# A helical minibinder against a DUF4258 domain protein

The starting design was a 90-residue helical minibinder, modelled against a DUF4258 domain-containing protein from an Ignavibacteriales bacterium.

Target sequence: MKTIYTDIFENNIRLTEERWQHIIEREEMIGQEIKIGETLALPDIIKRSNYDSEVYLYYKFYPSTPVTSKYLVVIAKITEDDAFILSSFFTDKIKSGETQWQQ

Starting binder: MNFIEFMKDFLSSYSAEELLEMDEEMKENAFQMIPPMYIGAIAKENGLSLTEEEYEKALKSFDKNYPEYEEEFSEYLKEVREEILKKLKQ

A model of the two together, with the target as the first chain:
């Protein structure tokens, strides 16, 4: 599956088939394409990676998921020329890092 | 920065409480982050900004170079947790 999402800042962020196949190695991510889009469009908090200033972690809390209440994280690289998803998964914790956005 | 140094730095971003409470789910989440973040760190050190295609090639190379990194992470995590527990008993 190859999809383009629009984030809160109007960036067009690509999800490639290769990245999607990696994401769904975690079975709870199967069928969660819509939540990825929601998290990019209306995140609760965005963190910047400590290792690459062009990589961002978008978090959104979901009170109900296939497992329990959890955050979804969407990790994306965003440059002037390209924007693409690196990974996405459900998590109980927001990883530490510089906050770039918070509702 | 070499991979071992990266992995130690990655773990240093967790609190002592998080390290002591890290379960298999939290380890699996770390495993989703480590390869792409290591690749990003190395690219940044070399003044590079990788395209999606270059990132995919780098991820395949990572798999070849570090096929047992999950086991190495778990062993190092055990050492760090023991150090934390030792300090708490002092």

The binder's third helix lay across the target's strands, with M33, P36 and M37 against target L57, I75, L86 and F89. Its first helix met target Y51 and K95, while its fourth reached target R14, T16 and F84.

All structures and outcomes here came from computer prediction, and none was confirmed by experiment. Each step made a pair of swaps in the parent sequence, the best design up to that point.

## Step 1: M33S and M37N

Should the binder carry M33S and M37N, the prediction ran, its affinity would fall steeply. Binder M33 had rested against target I75, F89 and K95, and M37 against target Y51 and L57. The variant could not be placed reliably, probably because short polar side chains left this largely nonpolar surface poorly covered.

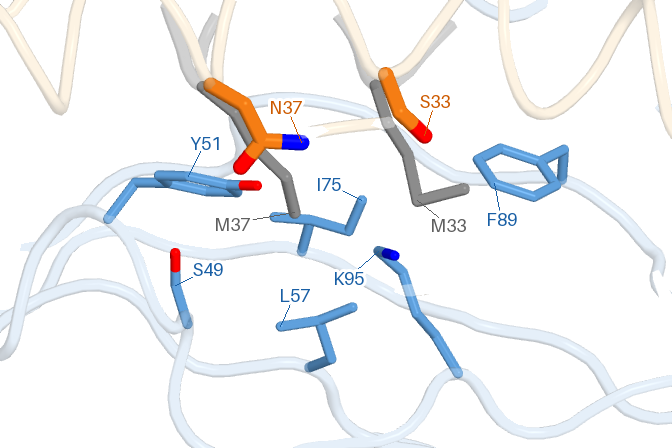
Binder M33S and M37N overlaid on the parent's pose near target Y51, L57, I75 and F89, with old side chains gray, new ones orange and target residues blue. Here and below, any dashes link polar atoms that lie close in one sampled model; a bond that most other predictions lack is treated as absent in the text.

## Step 2: F10M and E25G

The predicted binding outcome for F10M and E25G, compared with the parent sequence, was a loss. Binder M10 kept the backbone hydrogen bond to target Y51 but lacked the phenylalanine's contact with target K95. G25 gave up the salt bridge to target K70, and glycine may also have loosened the third helix.

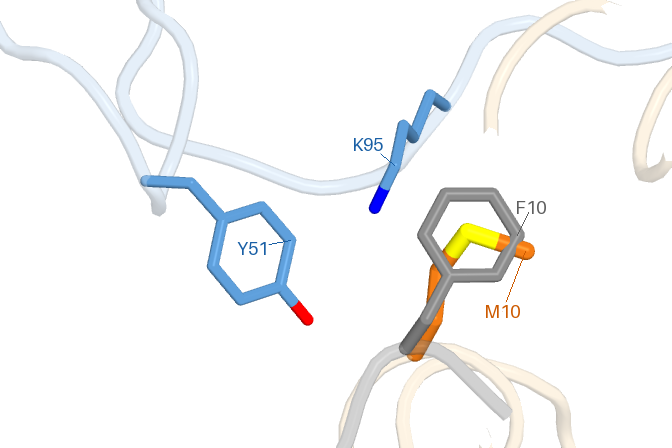
Binder F10M beside target Y51 and K95.

## Step 3: Y14Q and S49W

Once Y14Q and S49W were introduced, binding was expected to decrease sharply. Binder Y14 had made no lasting contact with the target, while loop residue S49 had hydrogen-bonded to target E54. No dependable arrangement emerged for the variant; tryptophan may have been too bulky for a polar spot that accommodated serine.

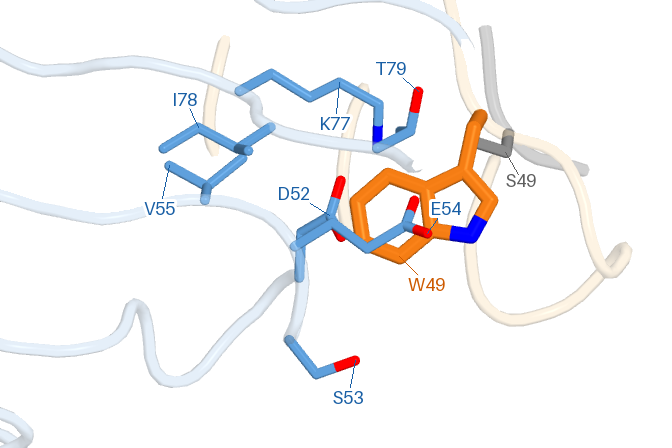
Binder S49W overlaid on the parent's pose near target E54, V55 and K77.

## Step 4: M33L and Y55L

With M33L and Y55L in place, predicted binding fell a long way, and the binder's position became uncertain. Binder M33 had reached target I75, F89 and K95, and Y55 had covered target K77, F84 and L86. Leucine preserved nonpolar character, but perhaps supplied neither methionine's flexible reach nor tyrosine's broad face.

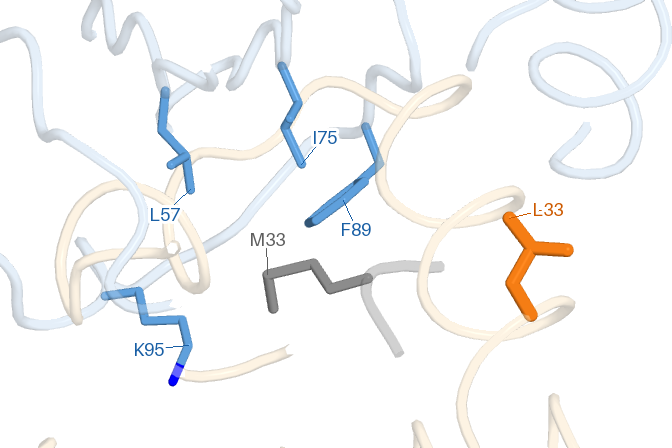
Binder M33L overlaid on the parent's pose near target L57, I75, F89 and K95.

## Step 5: Q32M and P36E

Should Q32M and P36E be adopted, the model indicated, affinity would fall. Binder M32 lay against target R26 and F89 but lacked glutamine's hydrogen bonds to target H22 and S87. E36 traded proline's contact with target L86 for a salt bridge to target R19, which apparently did not repay what the pair had removed.

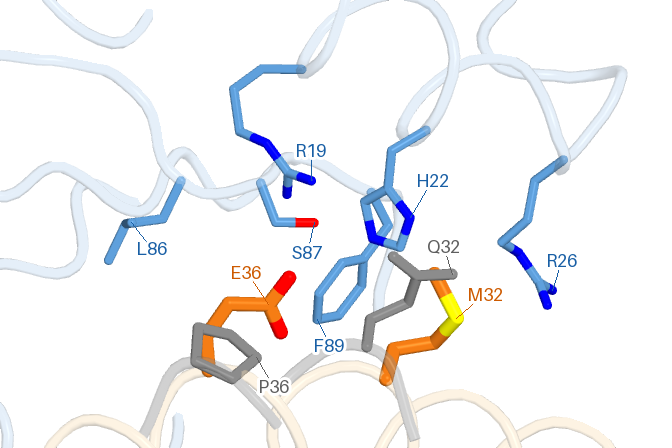
Binder Q32M and P36E among target R19, H22, R26, L86, S87 and F89.

## Step 6: E25V and Y55F

The computed binding outcome for E25V and Y55F was a heavy loss, with no trustworthy placement of the binder. Valine could not reproduce binder E25's salt bridge to target K70 and generally suits helices poorly. Phenylalanine removed only the hydroxyl of binder Y55, whose ring had met target K77, F84 and L86. Either swap could have been responsible.

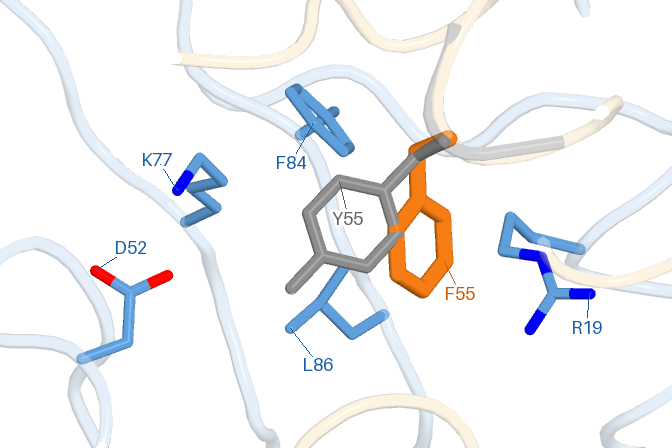
Binder Y55F near target K77, F84 and L86.

## Step 7: N29S and T51S

Once N29S and T51S were considered, binding was expected to increase relative to the parent sequence. Binder N29 had hydrogen-bonded to target R26, T91 and the backbone of F90; S29 kept only the T91 bond, along with the contact with target F89. Binder position 51 merely grazed target F84 before and after.

Elsewhere, binder Y14 met target K93 and S49 bonded to target K77, while binder Q32 lost its hydrogen bonds and M33 left target I75. These mixed changes did not clearly explain the gain. Both swaps were carried forward.

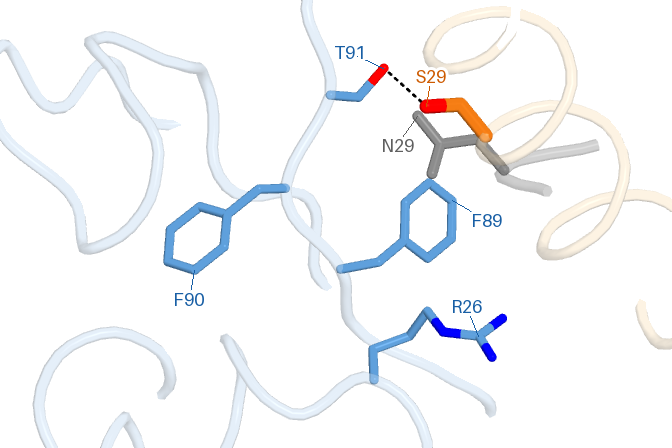
Binder N29S beside target R26, F89, F90 and T91.

## Step 8: E25R and S29I

With E25R and S29I in place, modelled binding fell. Binder R25 exchanged the salt bridge to target K70 for one to target E28 and reached target V67, S69 and F90, but brought positive charge close to target R26. I29 pressed against target R26, F89 and T91 without serine's hydrogen bond. Repulsion or crowding may have outweighed the added contact.

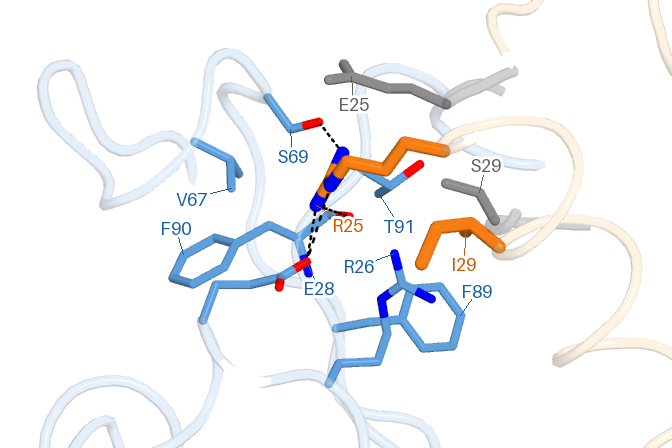
Binder E25R and S29I among target R26, E28, V67, F89 and T91.

## Step 9: Y14R and E28Q

Should the binder carry Y14R and E28Q, its affinity was forecast to drop steeply. Binder Y14 had leaned on target K93, and binder E28 had formed a salt bridge with target R26. The variant found no convincing position, plausibly because both swaps made the binder more positive opposite basic residues.

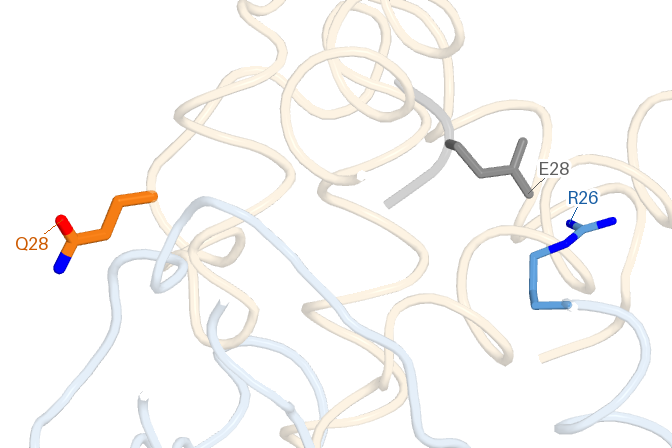
Binder E28Q overlaid on the parent's pose beside target R26.

## Step 10: D9V and L50E

The predicted binding outcome for D9V and L50E was a large loss, leaving the complex poorly defined. Valine could not make binder D9's side-chain hydrogen bond to target Y51. Binder L50 had only brushed target K77 and F84, so any harm from glutamate there might have come through the binder's own loop.

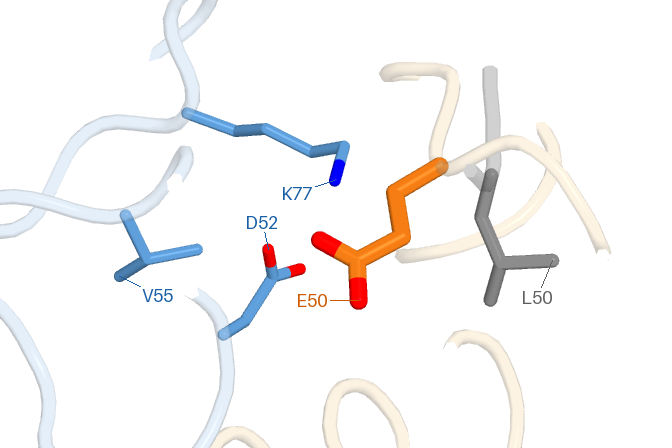
Binder L50E overlaid on the parent's pose near target D52, V55 and K77.

## Step 11: E25L and E28P

Once E25L and E28P were introduced, binding was expected to decrease greatly. Binder L25 just skimmed target D92 and P28 made no sustained contact, so the salt bridges to target K70 and R26 both disappeared. Proline, lacking a backbone amide hydrogen, may also have distorted the third helix.

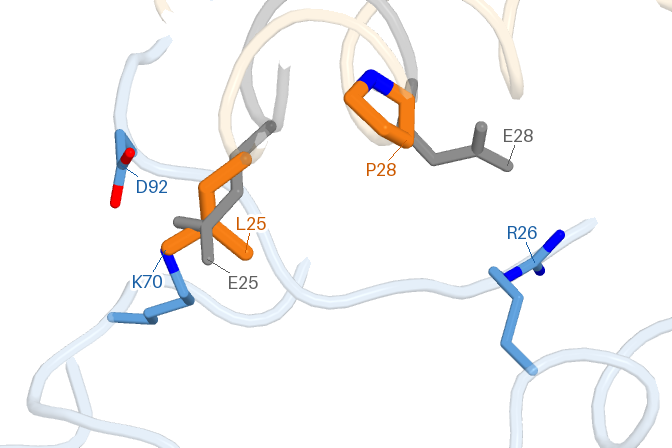
Binder E25L and E28P near target R26, K70 and D92.

## Step 12: M33L and E52K

With M33L and E52K in place, computed binding fell sharply. Binder L33 retained target F89 and K95 but no longer reached L57. K52 still lay against target R14, T16 and F84, now with its positive charge near the arginine. Binder P36 left target L86, and salt bridges from binder E56 to target R19 and binder K60 to target E18 vanished. Shorter reach and charge repulsion were both plausible causes.

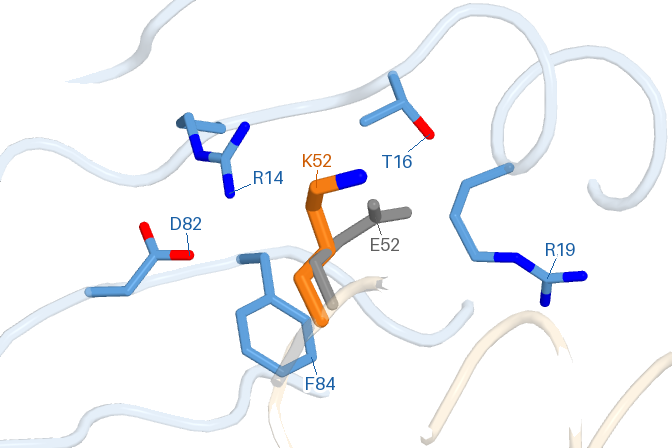
Binder E52K among target R14, T16, R19 and F84.

## Step 13: F6Q and G40S

Should F6Q and G40S be made, the model suggested, affinity would fall far below that of the parent sequence. Binder F6 had rested against target Y51, while G40 had lightly touched target Y51 and D52. The variant's placement was unreliable; losing an aromatic partner for the tyrosine, or adding bulk where glycine allowed close approach, could have accounted for this.

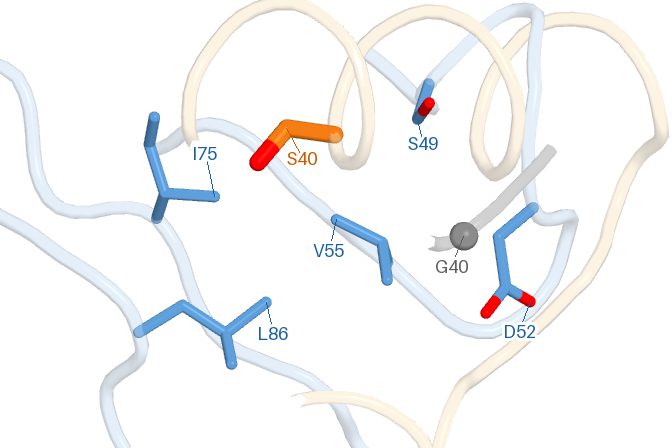
Binder G40S overlaid on the parent's pose near target S49, D52 and V55.

## Step 14: F10Q and K44P

The modelled binding outcome for F10Q and K44P was a severe loss, with no well-defined complex. Binder F10 had lain against target K95 and bonded through its backbone to target Y51; K44 had only skirted target Y51, D52 and S53. Glutamine removed a nonpolar ring, and proline probably strained the third helix.

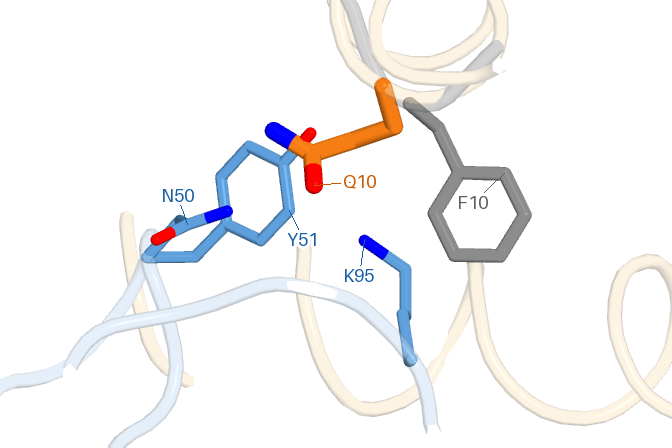
Binder F10Q overlaid on the parent's pose near target N50, Y51 and K95.

## Step 15: S13D and E52Q

Once S13D and E52Q were considered, binding was expected to increase. Binder S13 had offered a hydrogen bond to target K95. D13 formed a salt bridge with that lysine, hydrogen-bonded to the side chain and backbone of target S96, and bonded through its own backbone to target K93. Binder Q52 kept glutamate's contacts with target R14, T16 and F84.

Binder M33 regained target I75, although the salt bridges from binder E56 and K60 were lost. Aspartate's fit to the lysine-bearing loop was the likelier source of the gain, but it was never tested alone. Both swaps entered the parent sequence.

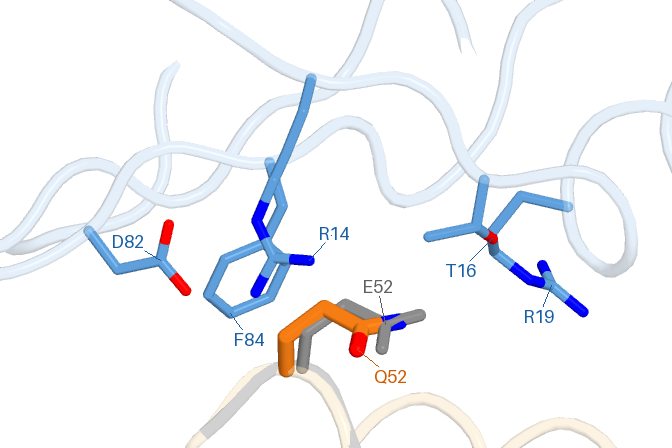
Binder E52Q among target R14, T16, R19 and F84.

## Step 16: E25Y and Q52M

With E25Y and Q52M in place, predicted binding stayed about level. Binder Y25 replaced the salt bridge to target K70 with broad contact over target R26, E28, V67, K70 and F90, hydrogen-bonding to R26 and E28. Meanwhile binder E28 lost its salt bridge to target R26, and M52 kept glutamine's neighbours. Gains and losses seemed to cancel, and the parent sequence was retained.

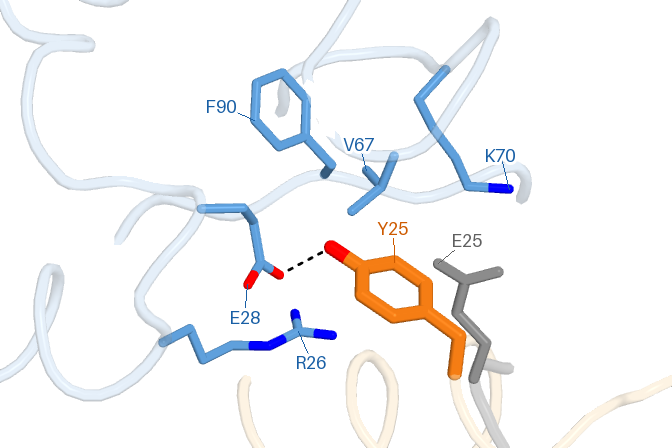
Binder E25Y among target R26, E28, V67, K70 and F90.

## Step 17: M26E and Q52M

Should the binder carry M26E and Q52M, its affinity was predicted to hold roughly steady. Binder M26 had not consistently touched the target, and E26 placed a like charge near target D92. M52 added target R19 to the contacts with R14, T16 and F84. Any benefit may have been offset by repulsion, or both effects were small. Neither swap was kept.

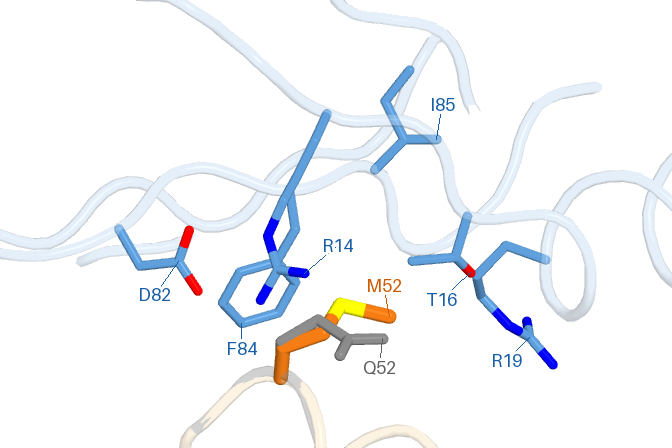
Binder Q52M among target R14, T16, R19 and F84.

## What the target wanted from a binder

The best design came from step 15 and carried S13D, N29S, T51S and E52Q. Its interface was modelled with confidence, and its predicted binding was far better than the starting design's.

Final binder: MNFIEFMKDFLSDYSAEELLEMDEEMKESAFQMIPPMYIGAIAKENGLSLSQEEYEKALKSFDKNYPEYEEEFSEYLKEVREEILKKLKQ

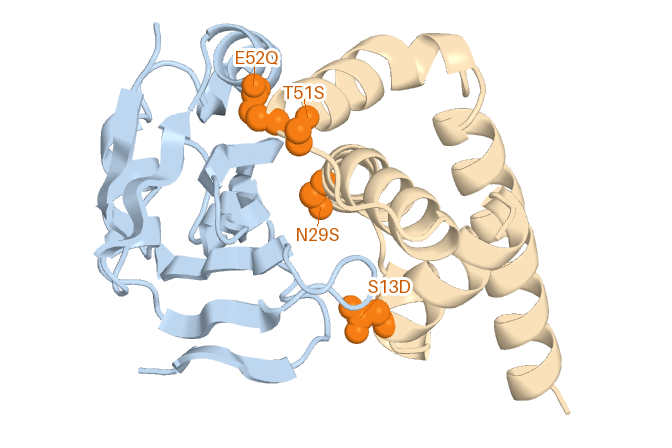
The final complex, with the target pale blue, the binder pale orange and side chains that differ from the start shown as orange spheres.

Because swaps came in pairs, the lessons for single positions remained inferences. The predictions favored a nonpolar centre, with binder M33, P36 and M37 covering target L57, I75, L86, F89 and Y51, and binder Y55 over target K77, F84 and L86. Even leucine at binder position 33 appeared only in much weaker designs. On the first helix they favored aromatic F6 and hydrogen-bonding D9 against target Y51, with F10 against target K95.

Around the rim, the predictions favored acids facing the target's basic residues: binder D13 at target K95, E28 at target R26 and E25 at target K70, although tyrosine at 25 was tolerated. Small polar serines suited binder positions 29 and 49, and uncharged glutamine or methionine suited position 52. The predictions disfavored positive charge near target R14, R26 or K93, short polar residues in the centre, added bulk at binder positions 29, 40 and 49, and new prolines in the third helix.